# Nanobody substitutions against precorrin-2 dehydrogenase

The target is precorrin-2 dehydrogenase from Nitrososphaerota, possibly a single domain of it: MATTTDKVLNRKIVEKARKMKSYAYASDDPEISDFSHPSVINIADTVQVGISTGGSSPAMARKIKIKTESFLKKNISSEDIYQIKLQKFARIEAKQVLSTQLDRKKFLYGVMNDKRVKGLLKEGKYKMAQGRVKKMLRKLT

The starting nanobody, numbered sequentially along its chain: QVQLQESGGGLVQPGGSLRLSCAASGTIDSSYDMGWYRQAPGKERELVASIWKKGFIFYAESVEGRFTISRDNVKNTLYLQMNSLKPEDTAMYYCRDLWSNSWGQGTQVTVSS

The two are predicted to dock like this:
């Protein structure tokens, strides 16, 4: 017998689920598998969103998951996914040359909001977006 | 729900080429976000190529310029053309809907001298 509660879901997934005002939860009903875990929406193994009804209704958890996934498919794009990957790159680069956490945060927000970066990501030009990040970083130093 | 089956893996020498195929039981047209992942022993799975709705394509830096993802809506098949293969490309390769939580059996690619 395997227990999957709590360990399947991490806190960043739970925060996104609460934002959508939905909690969905697998039931431990004897006619259903003997475990309890939230339904998880996965986006390119980069973003996870968990839904829990606290074990009250696996059928409703699935229904809410389907509704939530439909919303996310309309509102989260490839640009968002590759911005997350670019932010990791930018954080590593910024740590090498910007000494304070405040300066690094300002830089990362600058990258996130940069129209040239957004355009490059929409066109699938990730390597060029990395180059833009490096250029932006050089201007700060 | 679309079922996916990977094929086309094998043993190849460095510098060689392979073409992986991902056959779908249903339609995988331009409305689907699809990708190829790989996993070497003891390492995490990584997304190496993706093709998004509206046709946007992304590659991991390690494979850019060498790998090409494409899909054929008539054959309901996703492809990964892999050229200039390196020993580092040795892994189990999986195709997947980027929104799915499930994995197929994959197809093994081994690049050895």
């Amino acid at each position: 017998m395997a227990t999957t509660t709590d360990k399947v879901l991490n806190r960043k997934i739970v925060e996104k689920a609460r934002k959508m005002k939905s909690y969905a939860y697998a039931s431990d009903d004897p006619e259903i598998s003997d475990f309890s875990h939230p339904s998880v929406i996965n986006i390119a193994d980069t973003v996870q969103v968990g839904i829990s009804t606290g074990g009250s209704s696996p059928a409703m958890a699935r229904k809410i998951k389907i509704k939530t996934e439909s919303f996310l498919k309309k509102n989260i794009s490839s640009e968002d996914i590759y911005q997350i990957k670019l932010q990791k790159f930018a954080r590593i680069e910024a740590k090498q040359v910007l000494s304070t956490q405040l300066d690094r945060k300002k830089f990362l927000y600058g990258v996130m909001n940069d129209k040239r970066v957004k355009g490059l990501l929409k066109e699938g030009k990730y390597k060029m977006a990395q180059g833009r990040v490096k250029k932006m970083l050089r201007k700060l130093t | 729900q679309v079922q996916l089956q990977e094929s086309g893996g094998g043993l190849v020498q460095p510098g060689g080429s392979l073409r992986l195929s991902c056959a779908a039981s249903g339609t995988i047209d331009s409305s689907y976000d699809m990708g190829w992942y790989r996993q070497a022993p003891g390492k995490e799975r990584e997304l190496v190529a993706s093709i998004w709705k509206k046709g946007f394509i992304f590659y991991a830096e390690s494979v850019e310029g060498r790998f090409t993802i494409s899909r054929d809506n008539v054959k309901n098949t996703l492809y990964l053309q892999m050229n200039s293969l390196k020993p580092e490309d040795t892994a189990m390769y999986y195709c997947r809907d980027l929104w799915s939580n499930s994995w197929g059996q994959g197809t093994q690619v081994t690049v050895s001298s």

All structures and binding effects described here are computed predictions, not measurements.

1. What does Phe58→Tyr/Ser100→Gly do to the starting binder? The predicted effect is positive, and this becomes the working design. In CDR2, Tyr58 keeps the old ring's contacts with target Ser78, Tyr82 and Gly124, while adding hydrogen bonds to target Ser78 and the Leu121 backbone. In CDR3, Gly100 preserves a backbone hydrogen bond to target Asn42. The new hydroxyl plausibly helps, though neither substitution is tested alone.

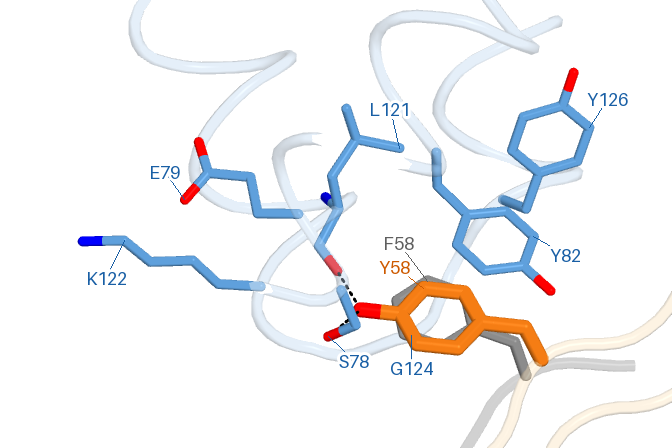
Phe58→Tyr near target Ser78, Tyr82 and Leu121, with the old side chain gray, the new one orange and target residues blue. Each close-up shows one of several predicted models, with close polar atoms joined by dashes; some don't hold up in repeat predictions, and the text doesn't count them.

2. How does Met34→Leu/Asn101→Leu compare with the working design? The predicted effect is neutral, so the pair is not kept. Position 34, in CDR1, has no steady target contact either way. In CDR3, Leu101 trades a hydrogen bond to the target's Val40 backbone for packing against target Asn42, perhaps an even exchange.

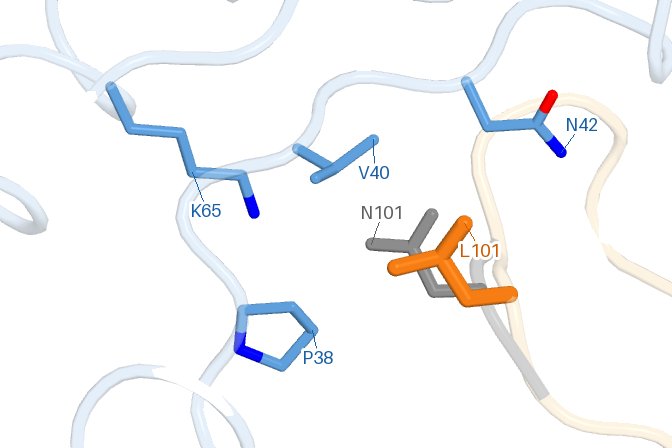
Asn101→Leu near target Val40 and Asn42.

3. What follows from Tyr58→Leu/Tyr59→His in CDR2? A strongly negative effect is predicted. Leu58 still touches target Tyr82 and Gly124 but cannot make tyrosine's hydrogen bonds, and binder Ser50 and Trp52 lose hold of target Tyr82. Position 59 gives up only a faint contact with target Tyr126, so position 58 is the likelier cause.

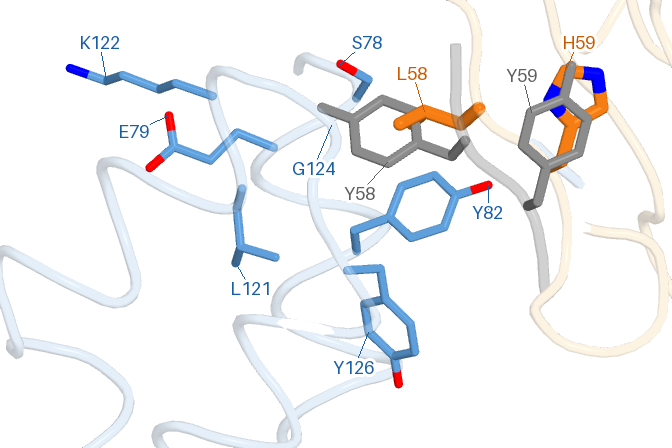
Tyr58→Leu/Tyr59→His with target Ser78, Tyr82, Gly124 and Tyr126.

4. How does Tyr58→Phe/Arg96→Trp fare? Its predicted effect is negative. Phe58 lacks the hydroxyl and settles against target Tyr82, Lys85 and Tyr126. In CDR3, uncharged Trp96 cannot keep arginine's salt bridge with target Asp45, although the binder's framework Arg45 forms one instead. Either loss could matter.

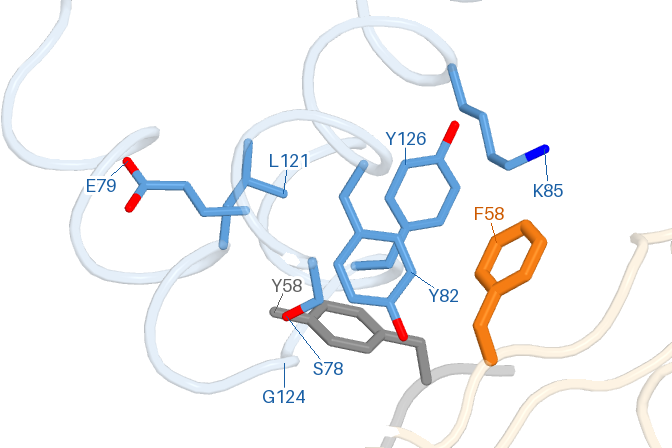
Tyr58→Phe among target Ser78, Tyr82, Lys85 and Tyr126.

5. What happens with Ser50→Arg/Tyr58→Trp? The predicted effect is strongly negative, and the binder cannot be placed with confidence. In the working design, small Ser50 in CDR2 hydrogen-bonds to target Tyr82, which Tyr58 also touches. Two larger side chains may crowd that spot, but no reliable structure confirms this.

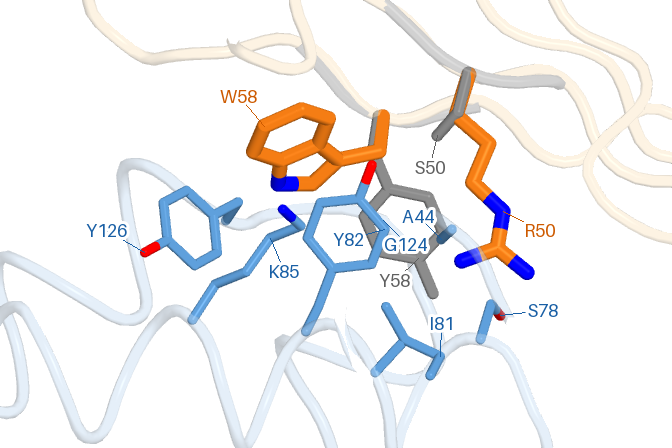
Ser50→Arg/Tyr58→Trp laid onto the earlier design's pose, near target Ser78, Ile81 and Tyr82.

6. And Trp99→Thr/Gly100→Tyr, in CDR3? Here the predicted effect is strongly negative, with no dependable pose. Trp99 spans the target's strand residues Ile41 and Ile43 and helix residues Glu69, Leu72 and Lys73. Threonine is probably too small to cover that largely nonpolar surface, and tyrosine may not fit where glycine sat.

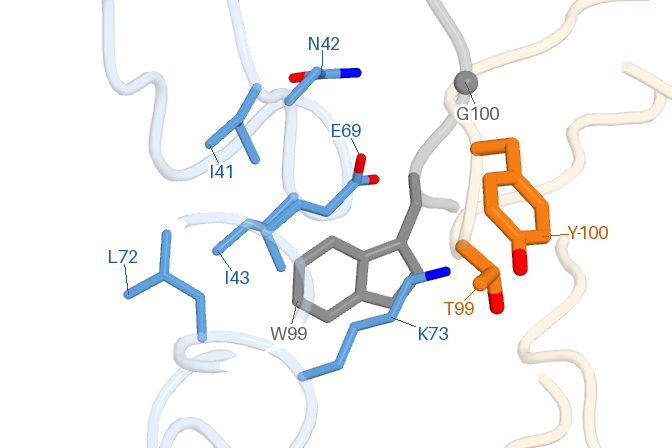
Trp99→Thr/Gly100→Tyr laid onto the earlier design's pose, with target Ile41, Asn42, Ile43 and Leu72.

7. What comes of Met34→Leu/Phe56→Lys? A positive effect is predicted, and both substitutions enter the working design. Phe56, in CDR2, only grazes target Ser78 and Lys122, whereas Lys56 forms a salt bridge with target Glu79 and a hydrogen bond to the target's Lys122 backbone. Leu34 again makes no steady contact, so the lysine is the likelier contributor.

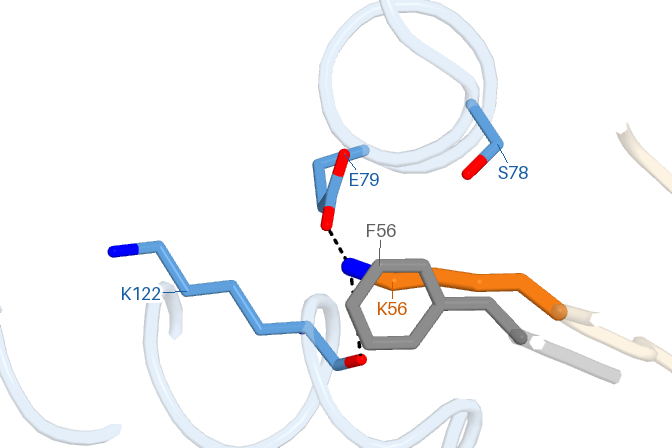
Phe56→Lys beside target Ser78, Glu79 and Lys122.

8. Where does Tyr58→Met/Gly100→Ser lead? The predicted effect is negative. Met58 retains only the contact with target Tyr82, which binder Ser50 and Trp52 no longer engage. Ser100 makes the same backbone hydrogen bond as glycine, suggesting that the cost comes from losing the ring and its hydroxyl.

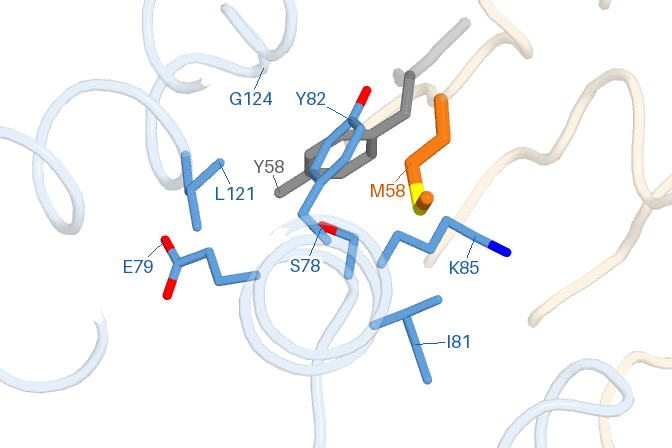
Tyr58→Met near target Ser78, Tyr82 and Leu121.

9. What is the effect of Lys56→Arg/Tyr58→His? It is predicted to be negative. The binder adopts a different pose, in which Arg56 has no steady partner and His58 merely brushes target Ser99 and Asp103. Keeping a positive charge and a ring does not preserve the old contacts, though the shorter histidine and the arginine cannot be judged separately.

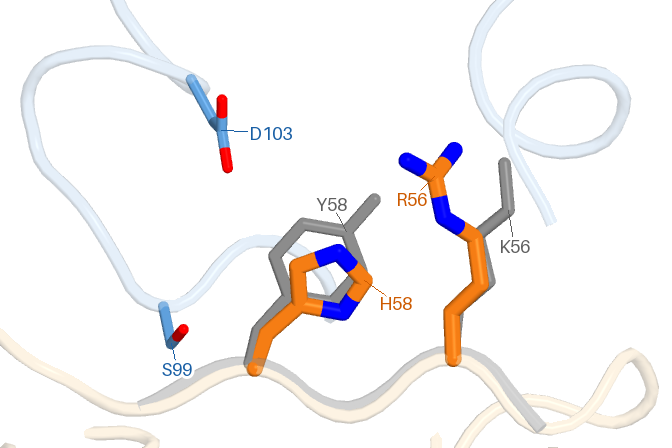
Lys56→Arg/Tyr58→His with target Ser99 and Asp103, the old binder laid onto the new pose.

10. How does the binder respond to Trp52→Ala/Arg96→Asn? The predicted effect is strongly negative, and no trustworthy pose emerges. Trp52, in CDR2, normally rests against target Ala44, Ser78, Ile81 and Tyr82, a surface that alanine's methyl can hardly cover. Asn96 also lacks the charge to pair with target Asp45, so two anchors probably go together.

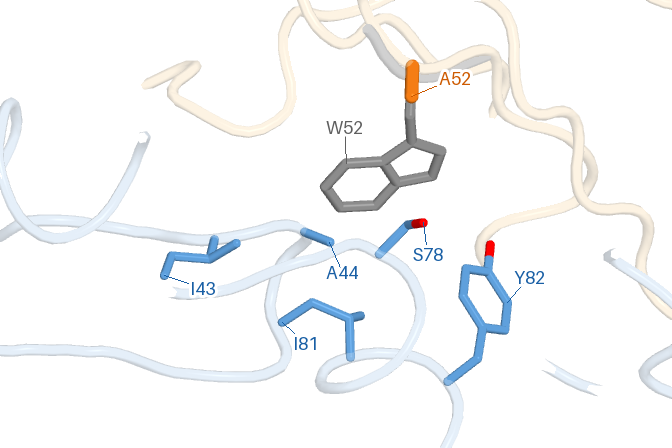
Trp52→Ala laid onto the earlier design's pose, near target Ala44, Ile81 and Tyr82.

11. What about Tyr58→Arg/Asn101→Phe? The pair has a negative predicted effect. The pose shifts, and Arg58 forms a salt bridge with target Asp103, while Phe101 finds no steady contact. Binder Ser50 and Trp52 part from target Tyr82, and binder Leu98 stops packing against target Ala44. One new ion pair apparently does not repay these losses.

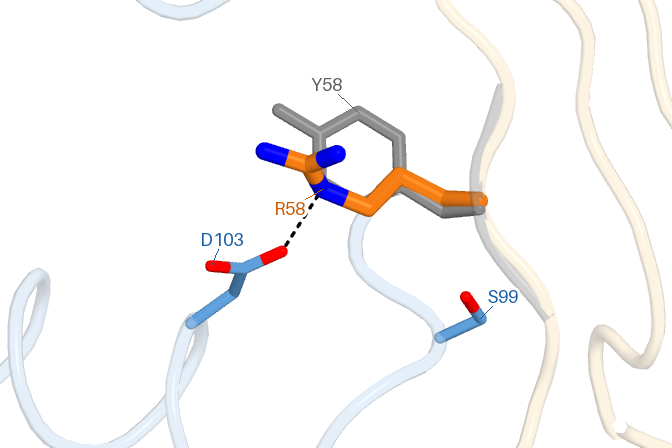
Tyr58→Arg with target Ser99 and Asp103, the old binder laid onto the new pose.

12. What does Lys54→Gly/Asn101→Leu bring? The predicted effect is positive, and the working design takes both. Leu101 lies against target Asn42, where asparagine now makes only a light touch. Position 54, in CDR2, has no steady target contact before or after. Since Leu101 was part of a neutral pair in trial 2, the contacts do not fully explain the gain.

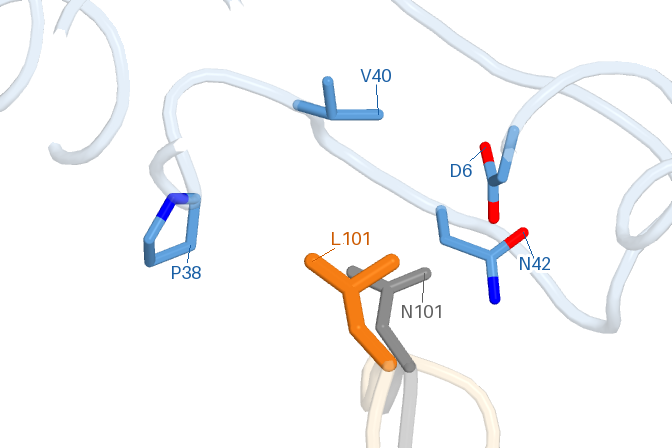
Asn101→Leu beside target Pro38, Val40 and Asn42.

13. How does Leu98→Phe/Leu101→Met turn out? The prediction is for a negative effect. In CDR3, Phe98 keeps leucine's packing and backbone hydrogen bond with target Ala44. Met101, however, scarcely reaches target Asn42, and binder Gly100 loses its bond to that residue. Framework contacts are both gained and lost, so a looser CDR3 is only a possible explanation.

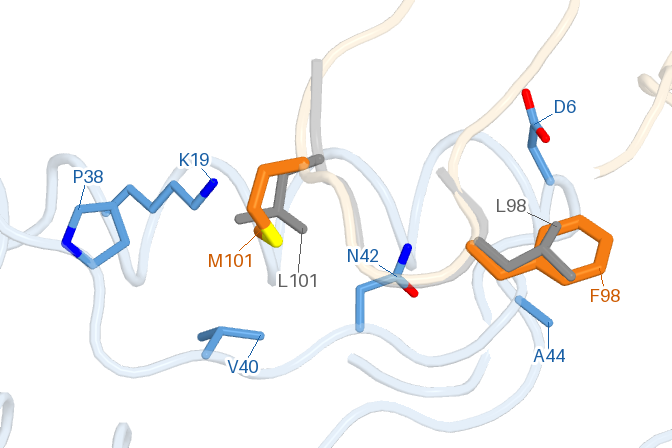
Leu98→Phe/Leu101→Met near target Val40, Asn42 and Ala44.

14. What results from Ile57→Thr/Arg96→Leu? The effect is negative in the prediction. Position 57, in CDR2, skims target Gly124 with either side chain, but Leu96 loses the salt bridge with target Asp45. As in trial 4, binder Arg45 steps in, apparently without making up the loss. Binder Trp52 and Gly100 also each lose a contact.

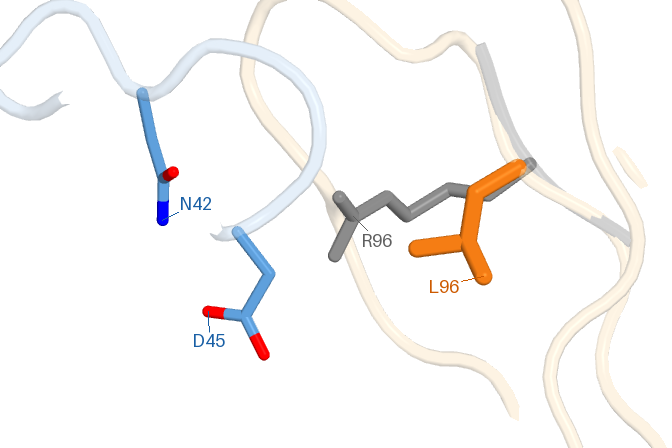
Arg96→Leu near target Asn42 and Asp45.

15. What does Leu98→Asp/Leu101→Thr do? Its predicted effect is strongly negative, leaving the pose uncertain. The two leucines had covered target Ala44 and Asn42. Both replacements are smaller and more polar, and Asp98 may put a negative charge unfavorably close to target Asp45.

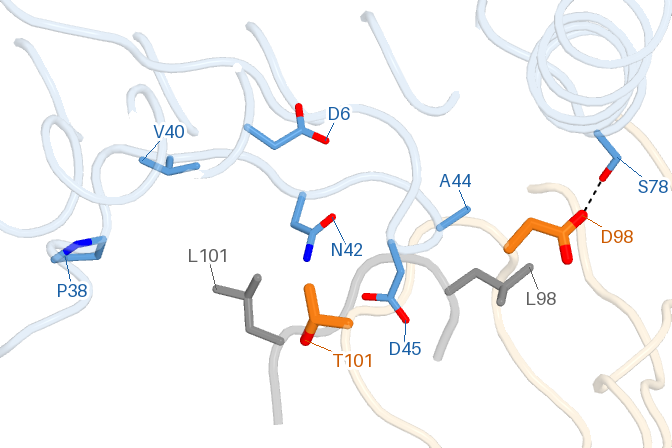
Leu98→Asp/Leu101→Thr with target Asn42, Ala44 and Asp45.

16. How does Tyr59→Lys/Gly100→Asn compare? A strongly negative effect is predicted. Lys59 touches target Tyr126 as faintly as tyrosine does, while Asn100 loses the backbone hydrogen bond to target Asn42. The binder's framework Glu61 and Glu64 also lose contacts with target Gln130 and Lys127, respectively. Asparagine may distort CDR3, but the contacts do not readily explain so large a drop.

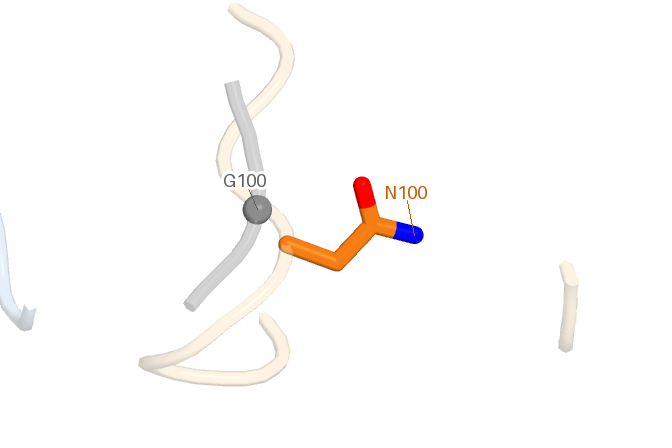
Gly100→Asn, with no target residue close enough to be drawn.

The best design overall is the one from trial 12, carrying Met34→Leu/Lys54→Gly/Phe56→Lys/Phe58→Tyr/Ser100→Gly/Asn101→Leu. Its predicted binding is far better than that of the start, and its modelled interface is confident.

Its sequence: QVQLQESGGGLVQPGGSLRLSCAASGTIDSSYDLGWYRQAPGKERELVASIWKGGKIYYAESVEGRFTISRDNVKNTLYLQMNSLKPEDTAMYYCRDLWGLSWGQGTQVTVSS

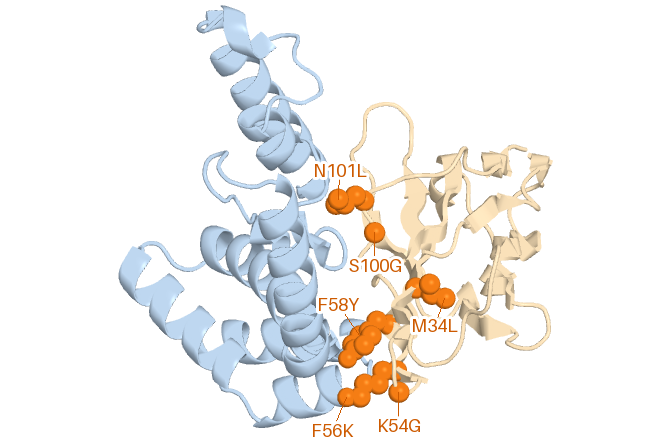
The final complex, with the target pale blue, the binder pale orange and side chains that differ from the start as orange spheres.

Around target Ser78, Ile81 and Tyr82, the predictions favor a CDR2 with a small hydrogen-bonding Ser50, a broad aromatic Trp52 and a Tyr58 offering both ring and hydroxyl. Every pair that replaces Tyr58 fares worse. Lys56 may help near target Glu79, although its salt bridge is not among the final model's steady contacts.

Along target residues 41 to 45, they favor a CDR3 with positive Arg96 facing Asp45, nonpolar Leu98 against Ala44 and bulky Trp99 reaching from Ile41 and Ile43 to the neighboring helix. Beside target Asn42, they favor leucine at binder position 101 and a small residue at 100, where glycine and serine both make the backbone bond. The binder's framework adds Tyr37 against target Asp45, and Glu61 and Glu64 against target Lys127.

The predictions argue against shrinking the two interface tryptophans, removing the charge at 96, placing an acid at 98 or enlarging 50 or 100. Because substitutions come in pairs throughout, each single-position preference remains an inference.